The target is a cupin domain-containing protein from Pseudomonadota.

Target sequence: MDRLSIAGALGTLTDSGESYKRLLEKADFDVGMYKPGEIDDQTPHIRDEIYIVASGTGTFFCAGERQEFGPGDVFYVAAGVEHRFETFSNDFATWVVFLGART

Starting nanobody, numbered sequentially along the chain: QVKLEESGGGSVQTGGSLRLTCAASGRTSDNLVVGWFRQAPGKEREFVSGILLSGGYTGYADSVKGRFTISRDNAKNTVDLQMNSLKPEDTAIYYCAAGDEILSMRKARDYDYWGQGTQVTVSS

Computed backbone of the complex, before any changes:
């Protein structure tokens, strides 16, 4: 059984000091946890992705639009699209699902 | 399985310029983010600049914006950092780093591969 938990994923980030870590990798997708520091200044990505908010609140910017978010919210971002978590609470963390094979 | 080698470090006077080169070998991909970090004595390693190899998207630390320019040459598998208007506070060991499909250019611990570093010294 492939199971990830929010607490386990966040513990892994804390132990490694990383802000993002892939935790489950399959041929055609992977799942990770992302907990940005004080800023999220991401660049566009090559693969489509889904964010699933694990904790926290804030404002998500995507393609010129802004949307407030809370836990459990899901955002789809197409490959190449500018996006970032513009503001967020200190406890913000999100699942990141990249779709498609890694090149 | 990316290997990184920095070159181009050295000593210059305030106001001078240097160009650092990071040569990448091994398996590279369009998802690779290449970043420059620097570490002065007694300080933590800090982000300087980064570039996504696909698309050429770049990021800069505020302290170097307008003075440093990051660029890539995919034919040579190199990433360059042009450093102009250098100041004594730019003195540090400069490290090239690479991460495969990382989200933040600024977090050193997210990078998977590191070069050995090259010294940059800026005198008054």
């Amino acid at each position: 059984m492939d199971r990830l938990s929010i607490a386990g994923a966040l513990g892994t980030l804390t132990d490694s000091g990383e802000s993002y870590k892939r935790l489950l990798e399959k041929a055609d997708f992977d799942v990770g946890m992302y907990k940005p520091g004080e800023i999220d200044d991401q660049t566009p990505h090559i693969r489509d992705e889904i964010y699933i908010v694990a904790s926290g609140t804030g404002t998500f910017f995507c393609a010129g639009e802004r949307q407030e978010f809370g836990p459990g919210d899901v955002f789809y971002v197409a490959a190449g699209v500018e996006h970032r978590f513009e503001t967020f609470s200190n406890d913000f963390a999100t699942w990141v699902v990249f779709l498609g094979a890694r090149t | 399985q990316v290997k990184l080698e920095e070159s181009g470090g050295g000593s210059v006077q305030t106001g001078g310029s240097l160009r650092l080169t990071c040569a990448a070998s091994g398996r590279t991909s369009d998802n690779l983010v290449v970043g420059w970090f620097r570490q002065a004595p007694g300080k933590e390693r800090e982000f300087v600049s980064g570039i996504l190899l696909s698309g050429g998207y770049t990021g800069y630390a505020d302290s170097v914006k307008g003075r440093f320019t990051i660029s890539r040459d995919n034919a040579k598998n190199t990433v360059d950092l042009q450093m102009n208007s250098l100041k004594p506070e730019d003195t540090a060991i400069y490290y090239c780093a690479a991460g495969d499909e990382i989200l933040s250019m600024r977090k050193a611990r997210d990078y998977d591969y590191w070069g050995q570093g090259t010294q940059v010294t800026v005198s008054s």

All structures and binding effects here are computed rather than measured, so they may be mistaken.

## Trial 1: N31R+G55F+L103F

N31R+G55F+L103F is predicted to stabilize the complex. In CDR3, Leu103 lies against target Tyr20, Tyr34, His45 and Phe98. Phe103 keeps these neighbors, adds Gln42 and makes a backbone hydrogen bond with target Thr43, suggesting that a ring suits this aromatic pocket.

In CDR2, Phe55 covers target Ile46, Ala79 and Gly80, where glycine had no lasting contact. In CDR1, Arg31 stays against target Ile46 and adds a hydrogen bond to the backbone of target Arg102. Any of the three may contribute, and together they form the new template, the design on which further trials build.

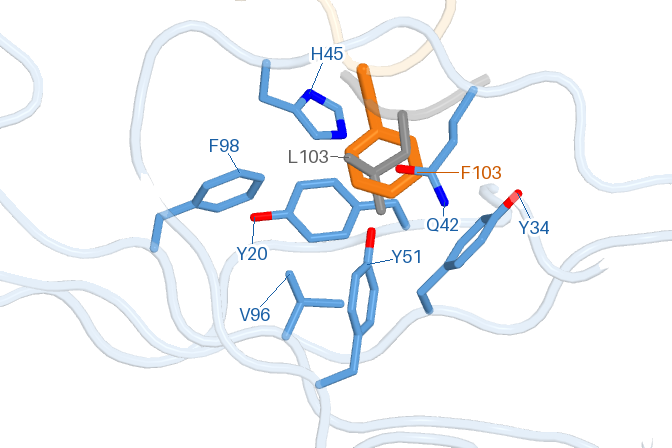
L103F among target Tyr20, Tyr34, Gln42, His45 and Phe98, with the old side chain gray, the new one orange and target residues blue. Each close-up shows one of several predicted models, with close polar atoms joined by dashes; some don't hold up in repeat predictions, and the text doesn't count them.

## Trial 2: L52M+F103M

The calculation disfavors L52M+F103M. Met52 in CDR2 adds target Thr43 to leucine's contact with Pro44, but Met103 loses target Phe98. A flexible chain may fill the pocket less well than a flat ring. The template stays.

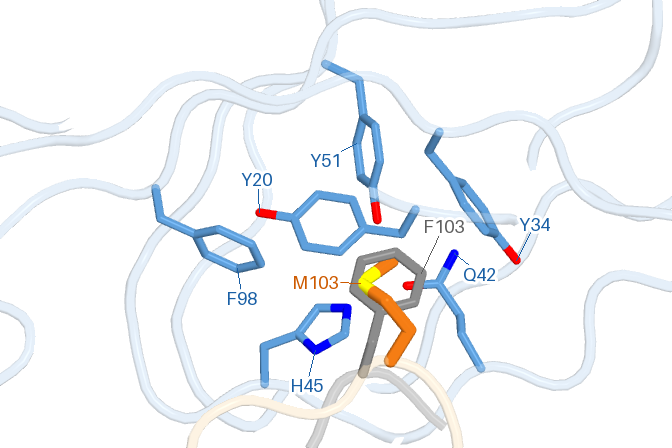
F103M with target Tyr20, Tyr34, His45 and Phe98.

## Trial 3: L52M+F103D+R109E

L52M+F103D+R109E is strongly disfavored and is dropped. No reliable binding arrangement emerges, so only the old contacts offer clues. Asp103 would bury a charge among the target's rings, and Glu109 would turn a salt bridge with target Glu18 into a pairing of like charges.

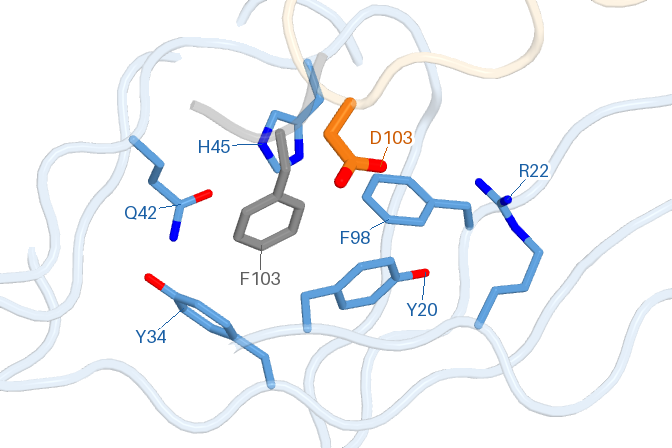
F103D with target Tyr20, Tyr34, His45 and Phe98.

## Trial 4: F55W+F103L

F55W+F103L is predicted to destabilize the complex. The bulkier Trp55 keeps target Ile46 and gains Pro44, but leaves Ala79 and Gly80. Returning to Leu103 gives up target Gln42. Either change could loosen the fit, and the template retains both phenylalanines.

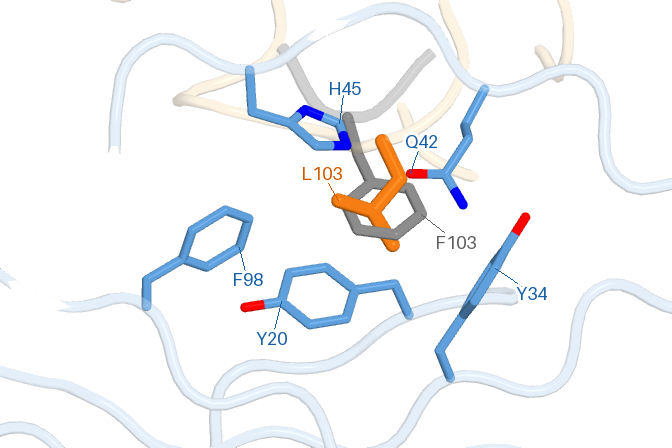
F103L with target Tyr20, Tyr34, Gln42, His45 and Phe98.

## Trial 5: Y57F+I102Y+S104T

The calculation strongly disfavors Y57F+I102Y+S104T, so the template is unchanged. Phe57 preserves tyrosine's contacts with target Thr43 and Pro44. Binder Tyr102 sits more closely against target Thr43 and His45 than isoleucine did, and hydrogen-bonds to the backbone of Pro44.

However, Thr104 keeps only the bond to the backbone of target Asp41, losing serine's other contacts with that residue. Binder Glu101 also loses its salt bridge with target Arg47. These losses may outweigh the gains.

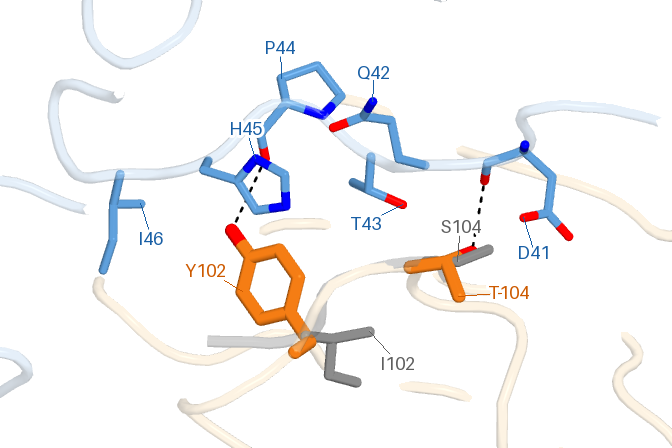
S104T and I102Y beside target Asp41, Thr43, Pro44 and His45.

## Trial 6: E101Y+R106P

A large destabilization is predicted for E101Y+R106P, which is set aside. Binder Glu101 forms salt bridges with target Arg47 and Arg102. Tyrosine hydrogen-bonds to the backbone of Arg102 but cannot balance either charge. Pro106 still touches target Asp41, as arginine did, though its rigid backbone may strain CDR3.

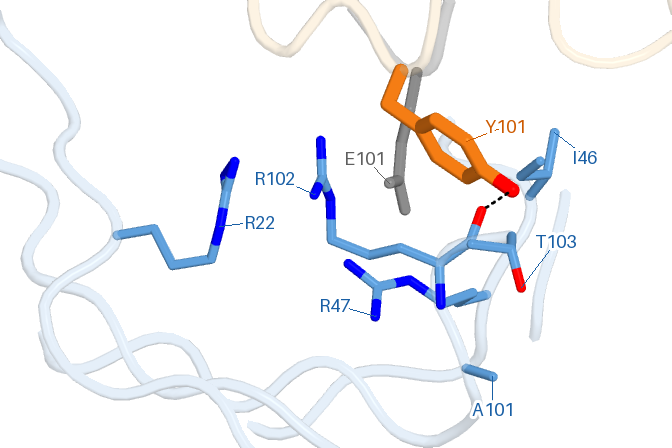
E101Y near target Ile46, Arg47 and Arg102.

## Trial 7: L52W+S104H

L52W+S104H is strongly disfavored by the calculation, and the nanobody cannot be placed with any certainty. In the template, which stays, Leu52 rests on target Pro44 and Ser104 hydrogen-bonds to target Asp41. Both replacements are larger and may crowd these close contacts.

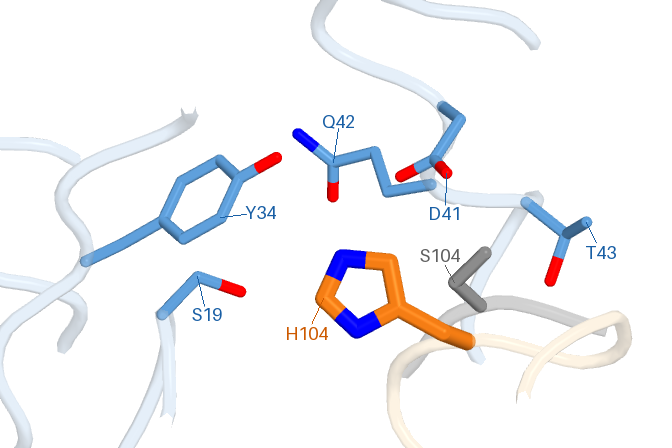
S104H near target Asp41, Gln42 and Thr43.

## Trial 8: Y57R+F103G

Y57R+F103G is predicted to destabilize the complex greatly, and no dependable model results. Gly103 would leave the aromatic pocket empty, while Arg57 would replace the ring over target Thr43 and Pro44 with a flexible, charged chain. Neither mutation is kept.

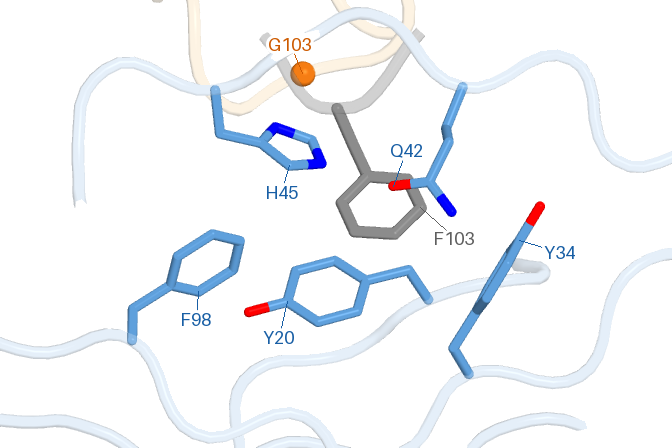
F103G, laid onto the template's pose, with target Tyr20, Tyr34, His45 and Phe98.

## Trial 9: I102V+D110Y

The calculation favors I102V+D110Y, and the pair enters the template. Binder Val102 only grazes target His45, much as isoleucine did. Tyr110 brushes target Tyr20, where aspartate had no persistent partner.

These light contacts hardly explain the result. The loop may settle differently, since Phe103 gains a backbone hydrogen bond to target His45 and binder Asp100 regains a salt bridge with target Arg102, although some contacts with target Asp41 disappear.

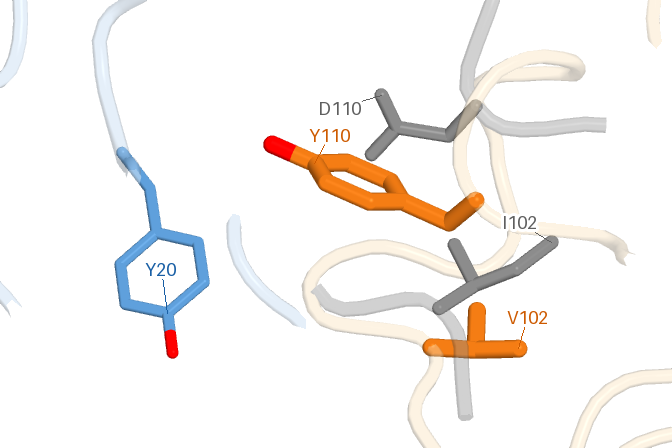
I102V and D110Y with target Tyr20.

## Trial 10: M105L+D112E

M105L+D112E is disfavored and does not replace the template. Leu105 keeps methionine's packing and backbone hydrogen bond with target Thr43, and binder position 112 stays clear of the target. Binder Asp100 loses its salt bridge, but the mutated residues' own contacts leave the outcome unexplained.

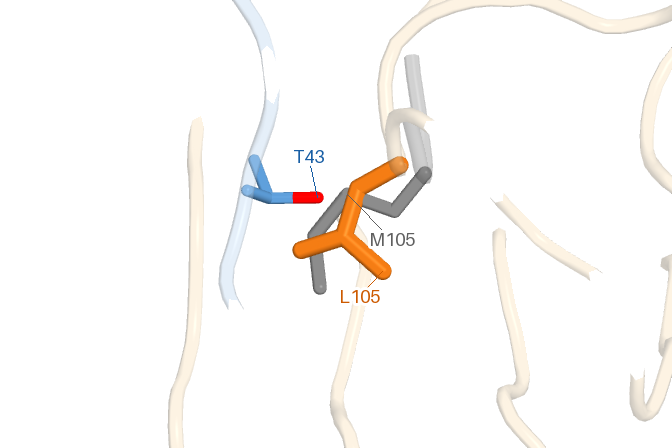
M105L beside target Thr43.

## Trial 11: E101P+F103L

The prediction for E101P+F103L is a much less stable complex. Binder Glu101 pairs with target Arg22 and Arg47 in the template, whereas proline makes no lasting contact. Leu103 loses target Gln42, Phe98 and the hydrogen bond to His45. Binder Asp100 switches to target Arg47, apparently without making up for these losses, and the variant is discarded.

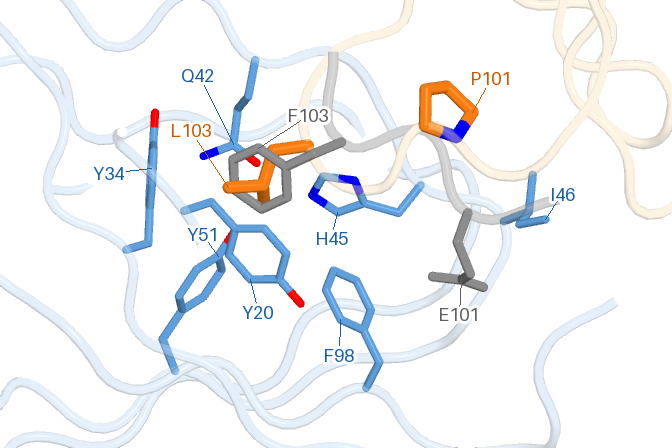
F103L and E101P with target Tyr20, Gln42, His45, Ile46 and Phe98.

## Trial 12: F55W+D100Q+F103V

F55W+D100Q+F103V is heavily disfavored and yields no trustworthy placement, so the template stands. Val103 is probably too short to span the pocket. Gln100 also removes the charge that paired with target Arg102, and Trp55 may fit poorly against target Ala79 and Gly80.

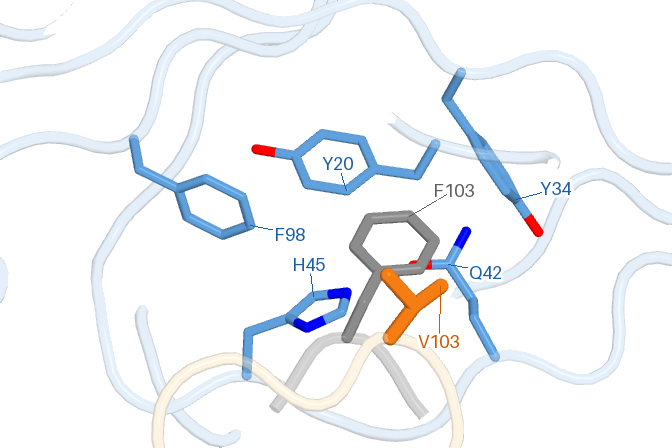
F103V with target Tyr20, Tyr34, His45 and Phe98.

## Trial 13: F55P+S104H+M105I

For F55P+S104H+M105I, the calculation predicts severe destabilization and finds no convincing arrangement. Pro55 removes the ring covering target Ile46. His104 and the branched Ile105 may disturb the stretch of CDR3 that hydrogen-bonds to target Asp41 and Thr43. None is carried forward.

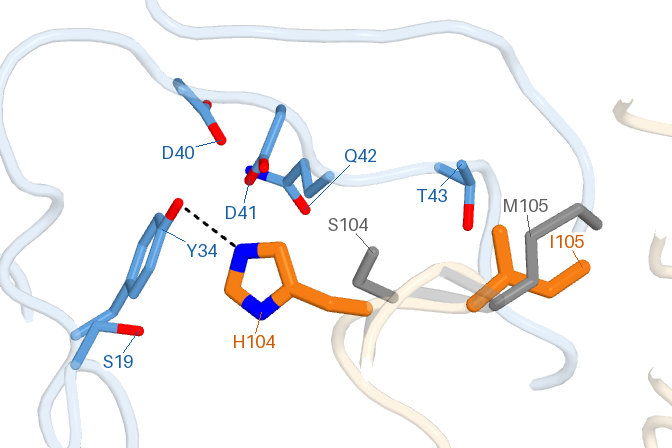
S104H and M105I near target Asp41, Gln42 and Thr43.

## Trial 14: D100R+K107R

D100R+K107R is predicted to stabilize the complex and becomes the template. Arg107 keeps lysine's salt bridge with target Asp41, and its broad charged group may suit that carboxylate better. Arg100 gives up aspartate's bridge to target Arg102 and only skims Ile46, so that bridge appears dispensable.

Meanwhile, binder Arg31 regains its hydrogen bond to the backbone of target Arg102, and Ser104 lies closer against target Asp41. The contacts do not single out either mutation.

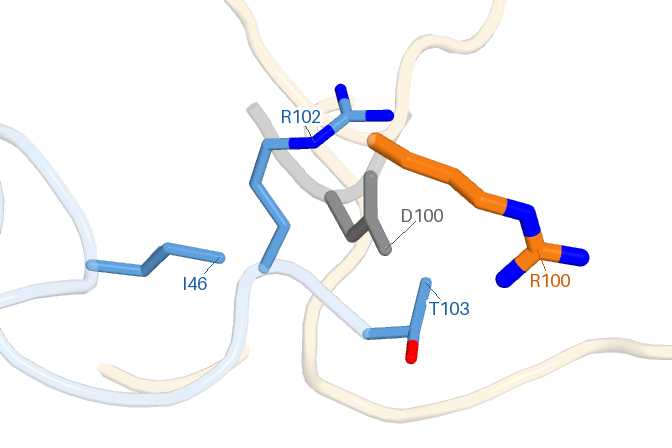
D100R near target Ile46, Arg102 and Thr103.

## Trial 15: F103I+Y110L

F103I+Y110L is strongly disfavored by the calculation. Ile103 loses target Gln42, Phe98 and the hydrogen bond to His45, while Leu110 loses the faint contact with target Tyr20. Hydrophobic character alone seems insufficient for the pocket, and the template keeps both rings.

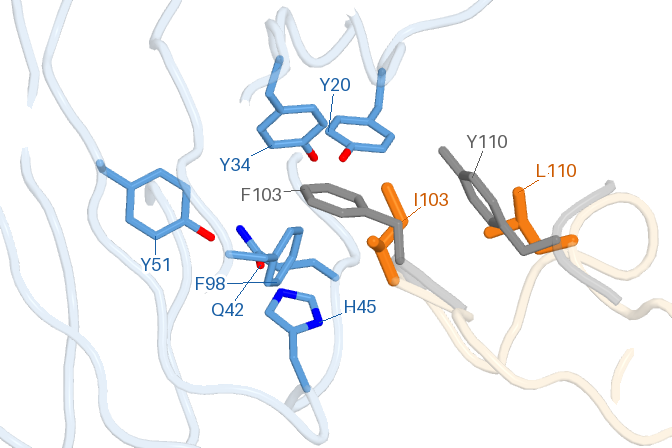
F103I and Y110L with target Tyr20, Tyr34, Gln42, His45 and Phe98.

## Trial 16: Y57Q+E101I

Y57Q+E101I is predicted to destabilize the complex substantially and is not adopted. Gln57 keeps target Pro44 and gains a hydrogen bond to the backbone of Gly80, but loses Thr43. Binder Ile101 touches target Arg22 and Arg102 but forfeits the salt bridge with Arg47, probably a poor exchange in such positive surroundings.

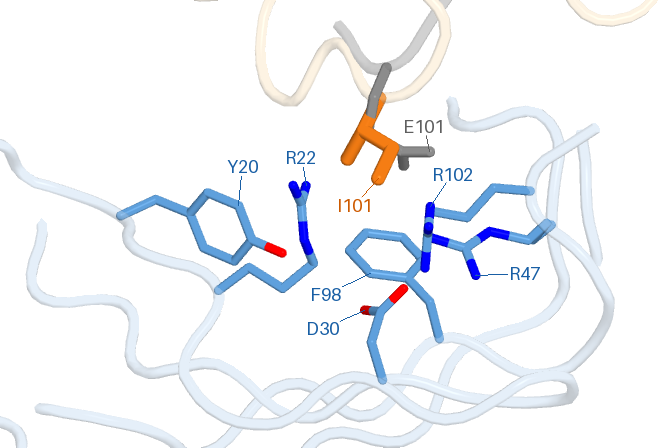
E101I among target Arg22, Arg47 and Arg102.

## What the target wants

The best design carries N31R+G55F+D100R+I102V+L103F+K107R+D110Y. The calculation favors it strongly over the starting nanobody and models its interface with confidence.

Final sequence: QVKLEESGGGSVQTGGSLRLTCAASGRTSDRLVVGWFRQAPGKEREFVSGILLSFGYTGYADSVKGRFTISRDNAKNTVDLQMNSLKPEDTAIYYCAAGREVFSMRRARYYDYWGQGTQVTVSS

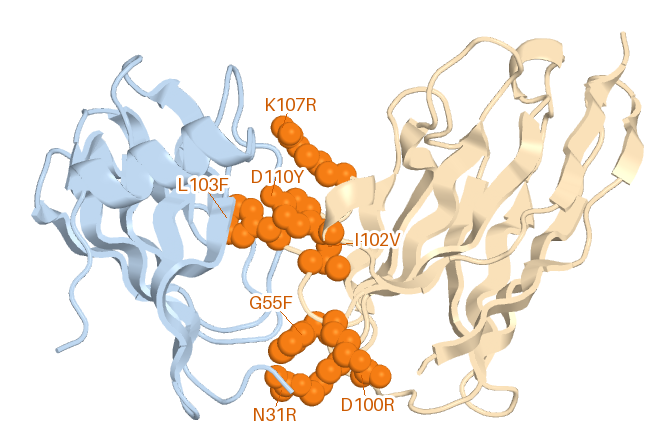
The final complex, with the target pale blue, the nanobody pale orange and side chains that differ from the start as orange spheres.

Because mutations always come in groups, each position's preference is an inference. The predictions most consistently favor phenylalanine at binder position 103, filling the pocket of target Tyr20, Tyr34, Gln42, His45 and Phe98. Nearby, they favor an acidic binder residue at 101 facing target Arg47, a small serine at 104 against target Asp41, and Met105 along target Thr43. Positive side chains at binder positions 107 and 109 complement target Asp41 and Glu18.

Outside CDR3, the favored binder covers the target's Thr43 to Ile46 stretch with Leu52, Phe55 and Tyr57, while Arg31 reaches the backbone of target Ala101 and Arg102.

The predictions argue against aliphatic, tiny or charged residues at binder position 103, loss of the negative charge at 101, and extra bulk at 52 or 104. Every variant that introduces a proline is also strongly disfavored.